Researcher: The target is the head-tail connector protein from Clostridium: MKFSEVDVEIVKEYANAYDEDSGLLKIILEGAKSRVKSYTGLSDDELDMHEDITIALLVICNEMFENRVYSADSSKANILISSILDSYAQNLL

The starting minibinder is: MAELLSKLSPDERARLAVRALLTQAALMRGWMNSPSGSPEEREYERRYQESERRYREEVERAVAAN

Modeller: Every structure and outcome here is a computed prediction, with no measurement to confirm it.

Researcher: Would R13Q/M32I tighten or loosen the grip on the target?

Modeller: Loosen it, the prediction says. In the starting binder's second helix, Arg13 rests against target Leu42, and Met32 against target Asn67, Lys76 and Leu80. The variant cannot be placed reliably. Branched isoleucine may lack methionine's flexible reach, but either edit could be responsible. The starting design remains the parent sequence.

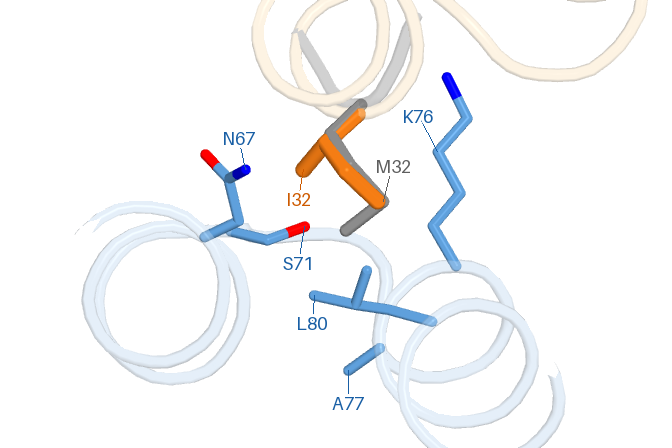
M32I beside target Asn67, Lys76 and Leu80, with the old side chain gray, the new one orange and target residues blue. Throughout, dashed lines are the polar contacts of just the one model drawn; the text goes by what most predictions agree on, which may be fewer bonds.

Researcher: After W31Y/S51T, does it bind more or less avidly?

Modeller: More avidly, as modelled, so both edits carry forward. Like tryptophan, binder Tyr31 lies against target Lys76 and Ile79, with a backbone hydrogen bond to that lysine. Position 51 makes no lasting contact either way. Elsewhere, binder Ala17 meets target Tyr39, while binder Tyr48 and Glu52 gain hydrogen bonds to target Ser83 and Gln90, respectively. The helices may settle better, though neither edit can be credited alone.

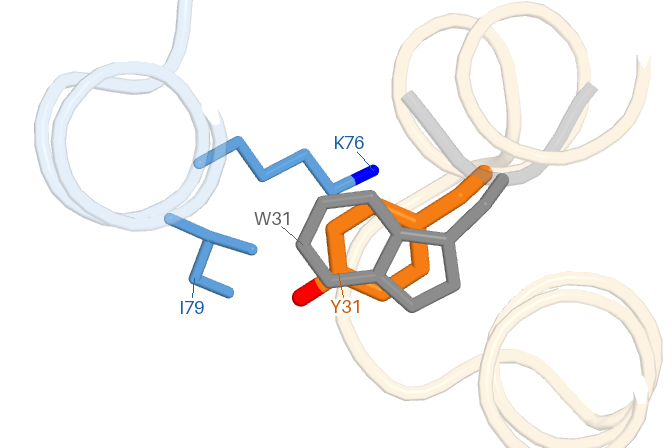
W31Y with target Lys76 and Ile79.

Researcher: Is D11M/E52R a worse binder than the parent sequence?

Modeller: Yes, it is predicted to be far worse. The parent sequence has hydrogen bonds from Asp11 to target His50 and from Glu52 to target Gln90, whereas the variant finds no convincing binding position. Removing one negative charge and reversing another could spoil both polar pairings.

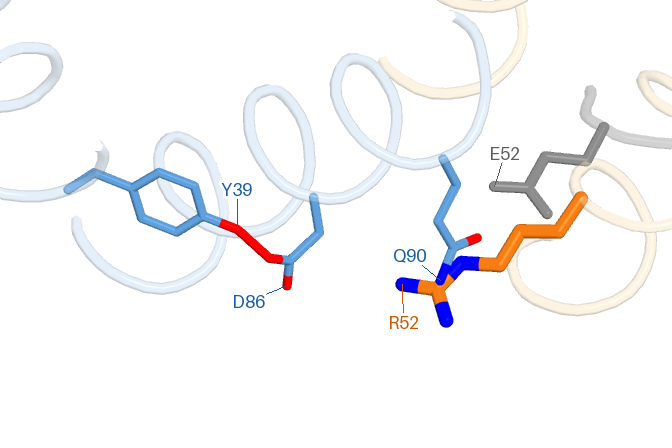
E52R with target Tyr39, Asp86 and Gln90.

Researcher: Is L5V/E52M bad news for binding?

Modeller: Yes, computed binding suffers badly. Position 5, in the first helix, only grazes the target before and after. In the third helix, Met52 loses glutamate's bond to target Gln90 and scarcely reaches target Tyr39. Contacts with target Ile53, Ile79 and Ser83 also drop away. Losing the polar group is a plausible cause, but it is not isolated.

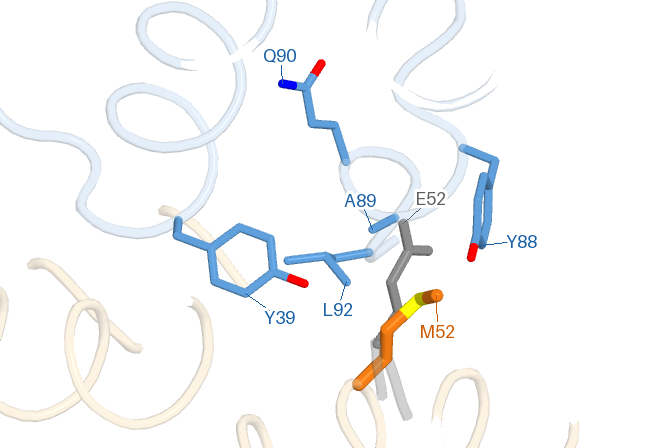
E52M with target Tyr39, Tyr88 and Gln90.

Researcher: Does R29I strengthen or weaken the hold?

Modeller: It weakens the predicted hold. Binder Arg29, in the second helix, forms salt bridges with target Glu63 and Glu66. Isoleucine touches target Glu63 and Asn67 but cannot pair with a charge, and some packing along the helix goes too. Binder Glu52 gains a salt bridge to target Arg35, apparently too little to compensate.

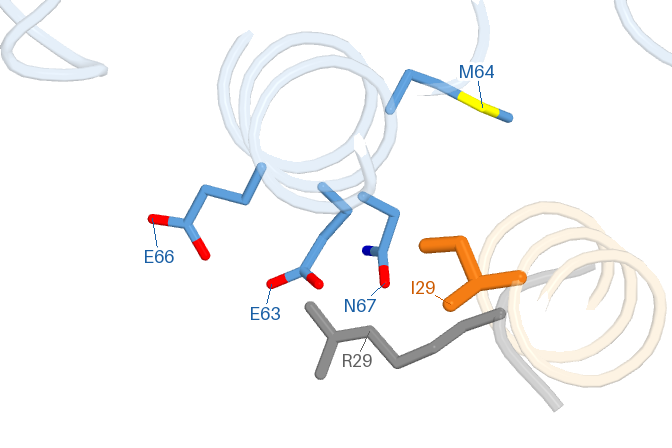
R29I with target Glu63, Glu66 and Asn67.

Researcher: With L5K/Y31I, is binding more or less avid?

Modeller: Less avid, by the prediction. Binder Lys5 gains a hydrogen bond to the backbone of target Tyr39, but Ile31 gives up tyrosine's hold on target Lys76 and Ile79. Since tryptophan also makes those contacts, an aromatic ring seems useful there, although the lysine's share in the outcome is unknown.

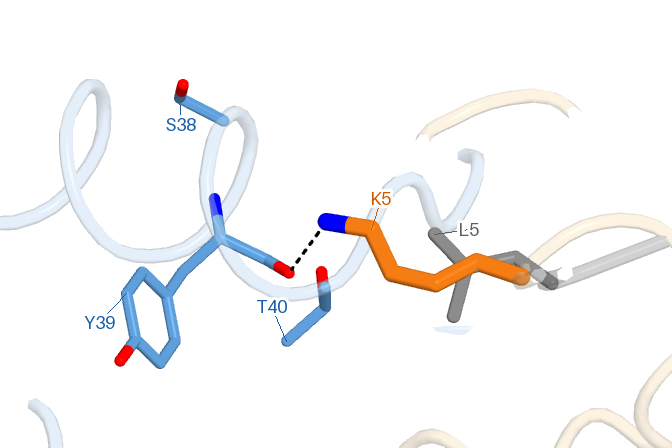
L5K near target Ser38, Tyr39 and Thr40, with the old binder laid onto the new pose.

Researcher: Does D11S/L21P bind worse than the parent sequence?

Modeller: Yes, far worse in the prediction, with no dependable docked arrangement. Binder Leu21 normally nestles among target Arg35, Val36, Tyr39 and Ile60. Proline offers less nonpolar bulk and lacks the backbone hydrogen a helix needs, so it may distort the second helix. Binder Asp11's bond to target His50 is also at stake.

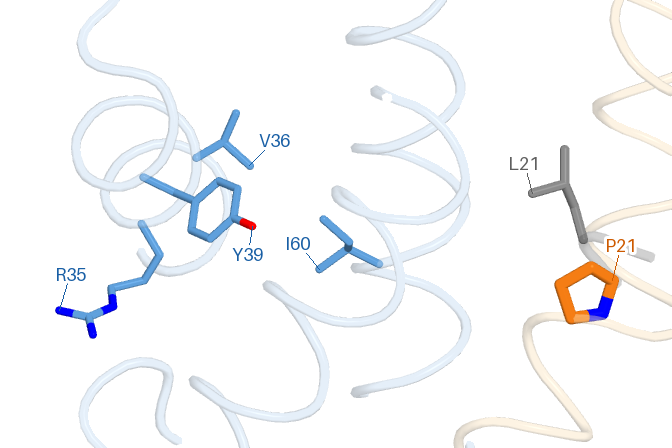
L21P with target Arg35, Val36, Tyr39 and Ile60.

Researcher: Frankly, is S36R/Y55R bad news?

Modeller: Yes, modelled binding suffers. In the binder's loop, Arg36 trades serine's hydrogen bond to target Asp73 for a salt bridge, and also bonds to target Ser75. Binder Arg55 keeps tyrosine's contacts with target Tyr39. However, binder Glu41 stops packing against target Lys76, and binder Glu52 releases target Gln90. Those losses may outweigh an attractive local pairing.

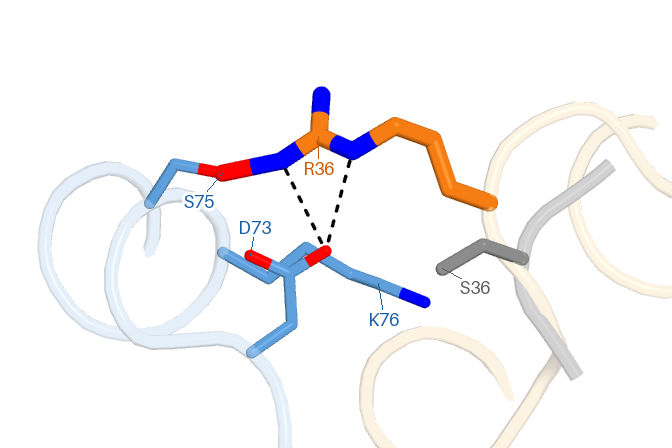
S36R with target Asp73, Ser75 and Lys76.

Researcher: Would S34T/E52L make the grip tighter or looser?

Modeller: Looser, as computed. Binder Thr34 keeps the loop's backbone hydrogen bond to target Lys76 and adds a side-chain bond. Binder Leu52, like methionine earlier, loses the bond to target Gln90 and only brushes target Tyr39. That again suggests nonpolar side chains suit this position poorly.

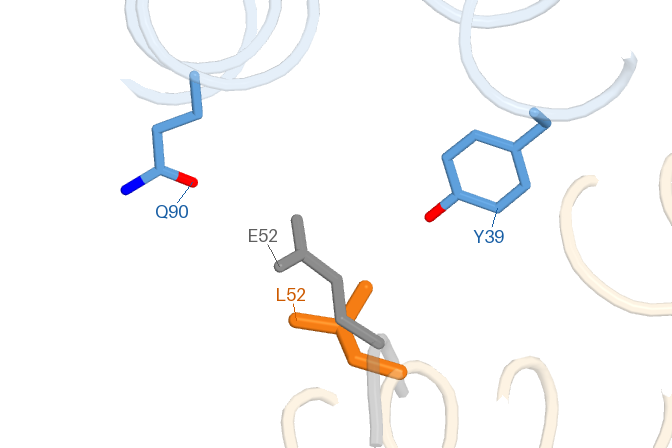
E52L with target Tyr39 and Gln90.

Researcher: After E52D alone, does it bind more or less avidly?

Modeller: More avidly, the prediction indicates, and Asp52 joins the parent sequence. Glutamate leans on target Tyr39 and bonds to target Gln90; aspartate hydrogen-bonds to Tyr39 itself, although binder Gln24 stops packing against that residue. With the same charge on a chain one carbon shorter, it may position the acid better and sacrifice less freedom on binding.

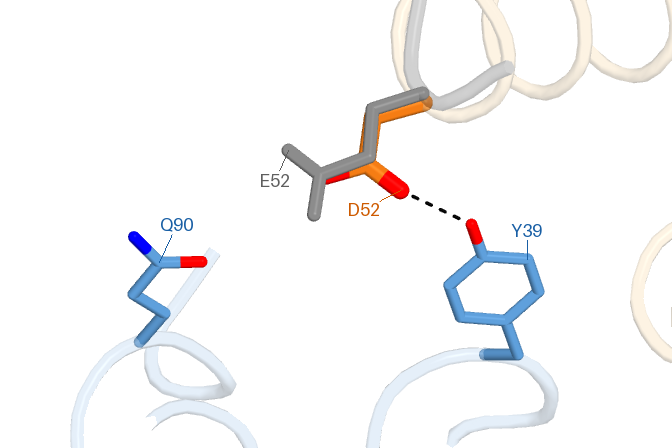
E52D with target Tyr39 and Gln90.

Researcher: Is the binder worse after L5P/L21K?

Modeller: Yes, it is expected to bind far worse, and no credible complex emerges. Lysine puts a charge where binder Leu21 meets nonpolar target Val36 and Ile60, close to the target's positive Arg35. That looks costly, but proline replacing the lightly touching Leu5 could also disturb the binder's first helix.

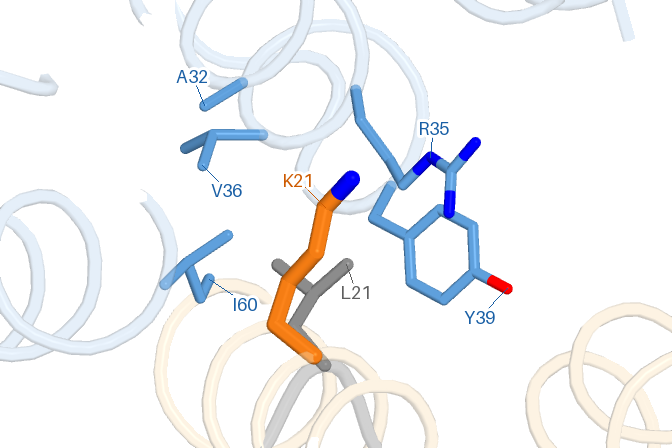
L21K laid onto the earlier design's pose, with target Arg35, Val36, Tyr39 and Ile60.

Researcher: Does Y55W spell trouble for binding?

Modeller: No, predicted binding is about the same, and the parent sequence keeps Tyr55. Tryptophan still rests against target Tyr39 from the third helix but drops the hydrogen bond to its backbone. Either that bond contributes little or the larger ring makes up for it.

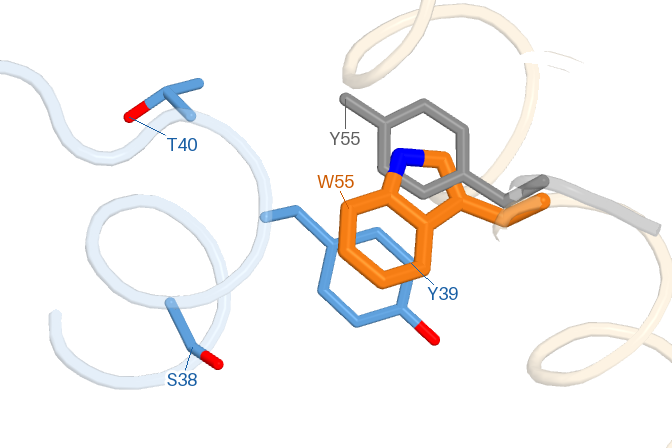
Y55W with target Ser38, Tyr39 and Thr40.

Researcher: Would R19Q/Q49R tighten or loosen the grip?

Modeller: Tighten it, as modelled, so both edits are kept. Position 19, in the second helix, has no persistent target contact with either side chain. Position 49, in the third, goes from no stable contact to just skimming target Ile79. The contacts do not explain this gain.

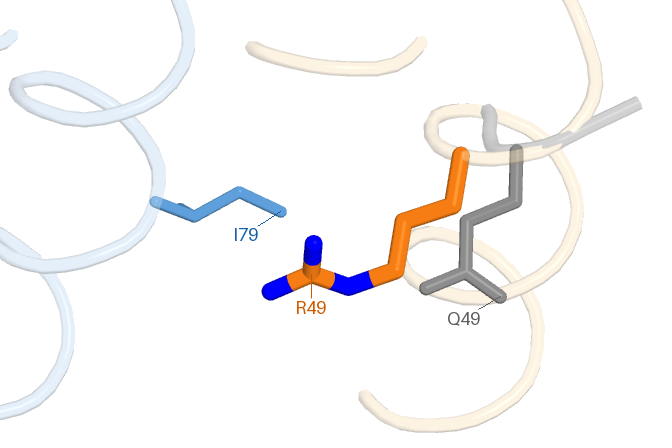
Q49R with target Ile79.

Researcher: Is binding more or less avid with L5F/Y55R?

Modeller: Far less avid, by the prediction, and the binder's placement becomes uncertain. Its Leu5 skirts target Ser38 through Gly41, and its Tyr55 holds target Tyr39, so both edits affect one patch. Arg55 still docks in the earlier round, which may implicate bulky phenylalanine or the combination, though the parent sequence now differs.

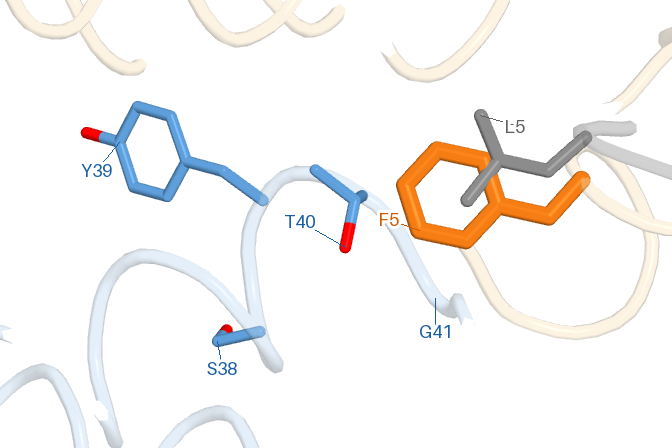
L5F with target Ser38, Tyr39, Thr40 and Gly41.

Researcher: Is Q24W/D52I a poorer binder than the parent sequence?

Modeller: Yes, far poorer as computed. Binder Gln24 hydrogen-bonds to target Arg35 and Tyr39. Binder Asp52 bonds to the same tyrosine and, in this parent sequence, forms a salt bridge with that arginine. Trp24 instead lies against target Ile60, and Ile52 makes no sustained contact. Added nonpolar bulk apparently cannot replace this polar network.

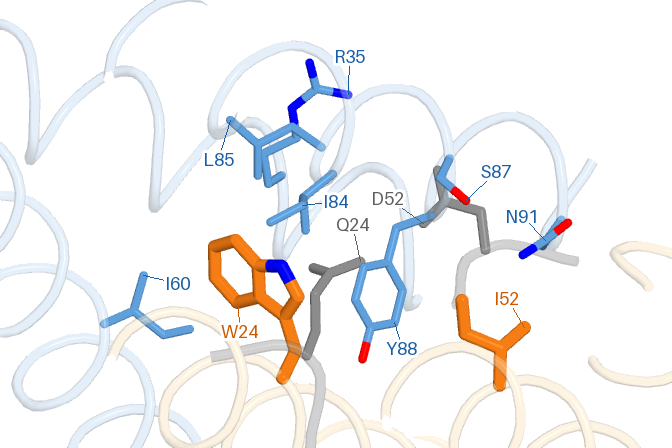
Q24W/D52I with target Arg35, Ile60 and Tyr88.

Researcher: Is P10L/Y55M bad news for binding?

Modeller: Yes, predicted binding falls sharply, leaving no trustworthy pose. Binder Pro10 normally touches target Leu42 and may help start the second helix, while methionine lacks the ring and hydroxyl that binder Tyr55 offers target Tyr39. This round cannot separate the two effects.

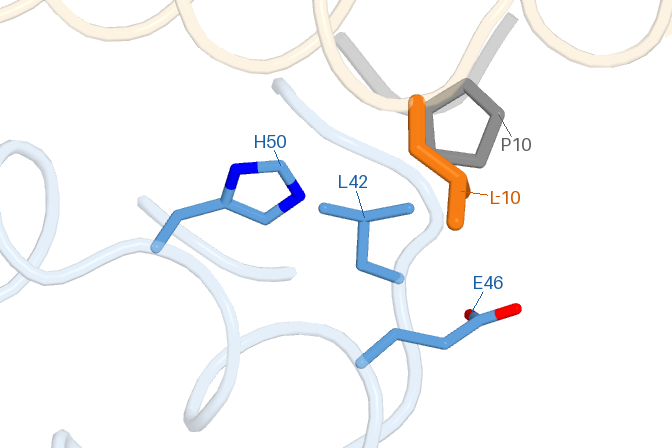
P10L with target Leu42, Glu46 and His50.

Researcher: Which design is best overall?

Modeller: The one carrying R19Q/W31Y/Q49R/S51T/E52D, predicted to bind far better than the start, with a confidently modelled interface: MAELLSKLSPDERARLAVQALLTQAALMRGYMNSPSGSPEEREYERRYRETDRRYREEVERAVAAN

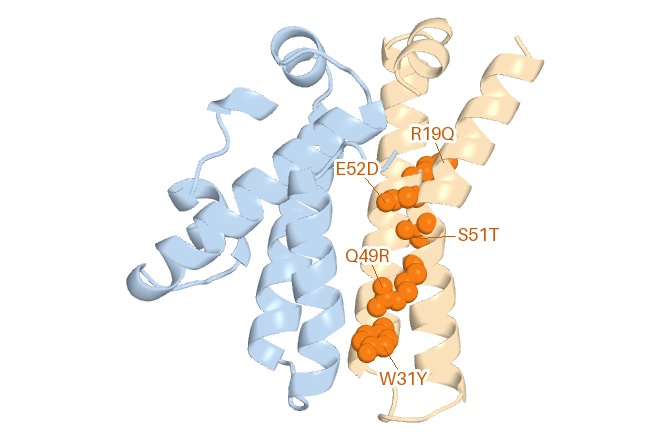
The final complex, with the target pale blue, the binder pale orange and side chains that differ from the start as orange spheres.

Researcher: What does this target want from a binder?

Modeller: The predictions favor a second helix with a nonpolar face: Ala14, Val18, Leu21 and Leu22 cover the target's Val36, Ile53, Ala56, Val59 and Ile60. Around it they favor matched polar partners, with binder Gln24 and a short acid at 52 engaging target Arg35 and Tyr39, and a positive side chain at 29 facing target Glu63 and Glu66.

They also favor aromatic rings at 31, against target Lys76 and Ile79, and at 55, against target Tyr39. Binder Gln19, Arg49 and Thr51 arrive in favorable pairs of edits, so their individual worth is unknown.

They disfavor replacing the charge at 29 with a nonpolar group. On the less certain evidence of paired edits, they also argue against proline or lysine at 21, non-aromatic residues at 31 and 55, and nonpolar or positive side chains at 52.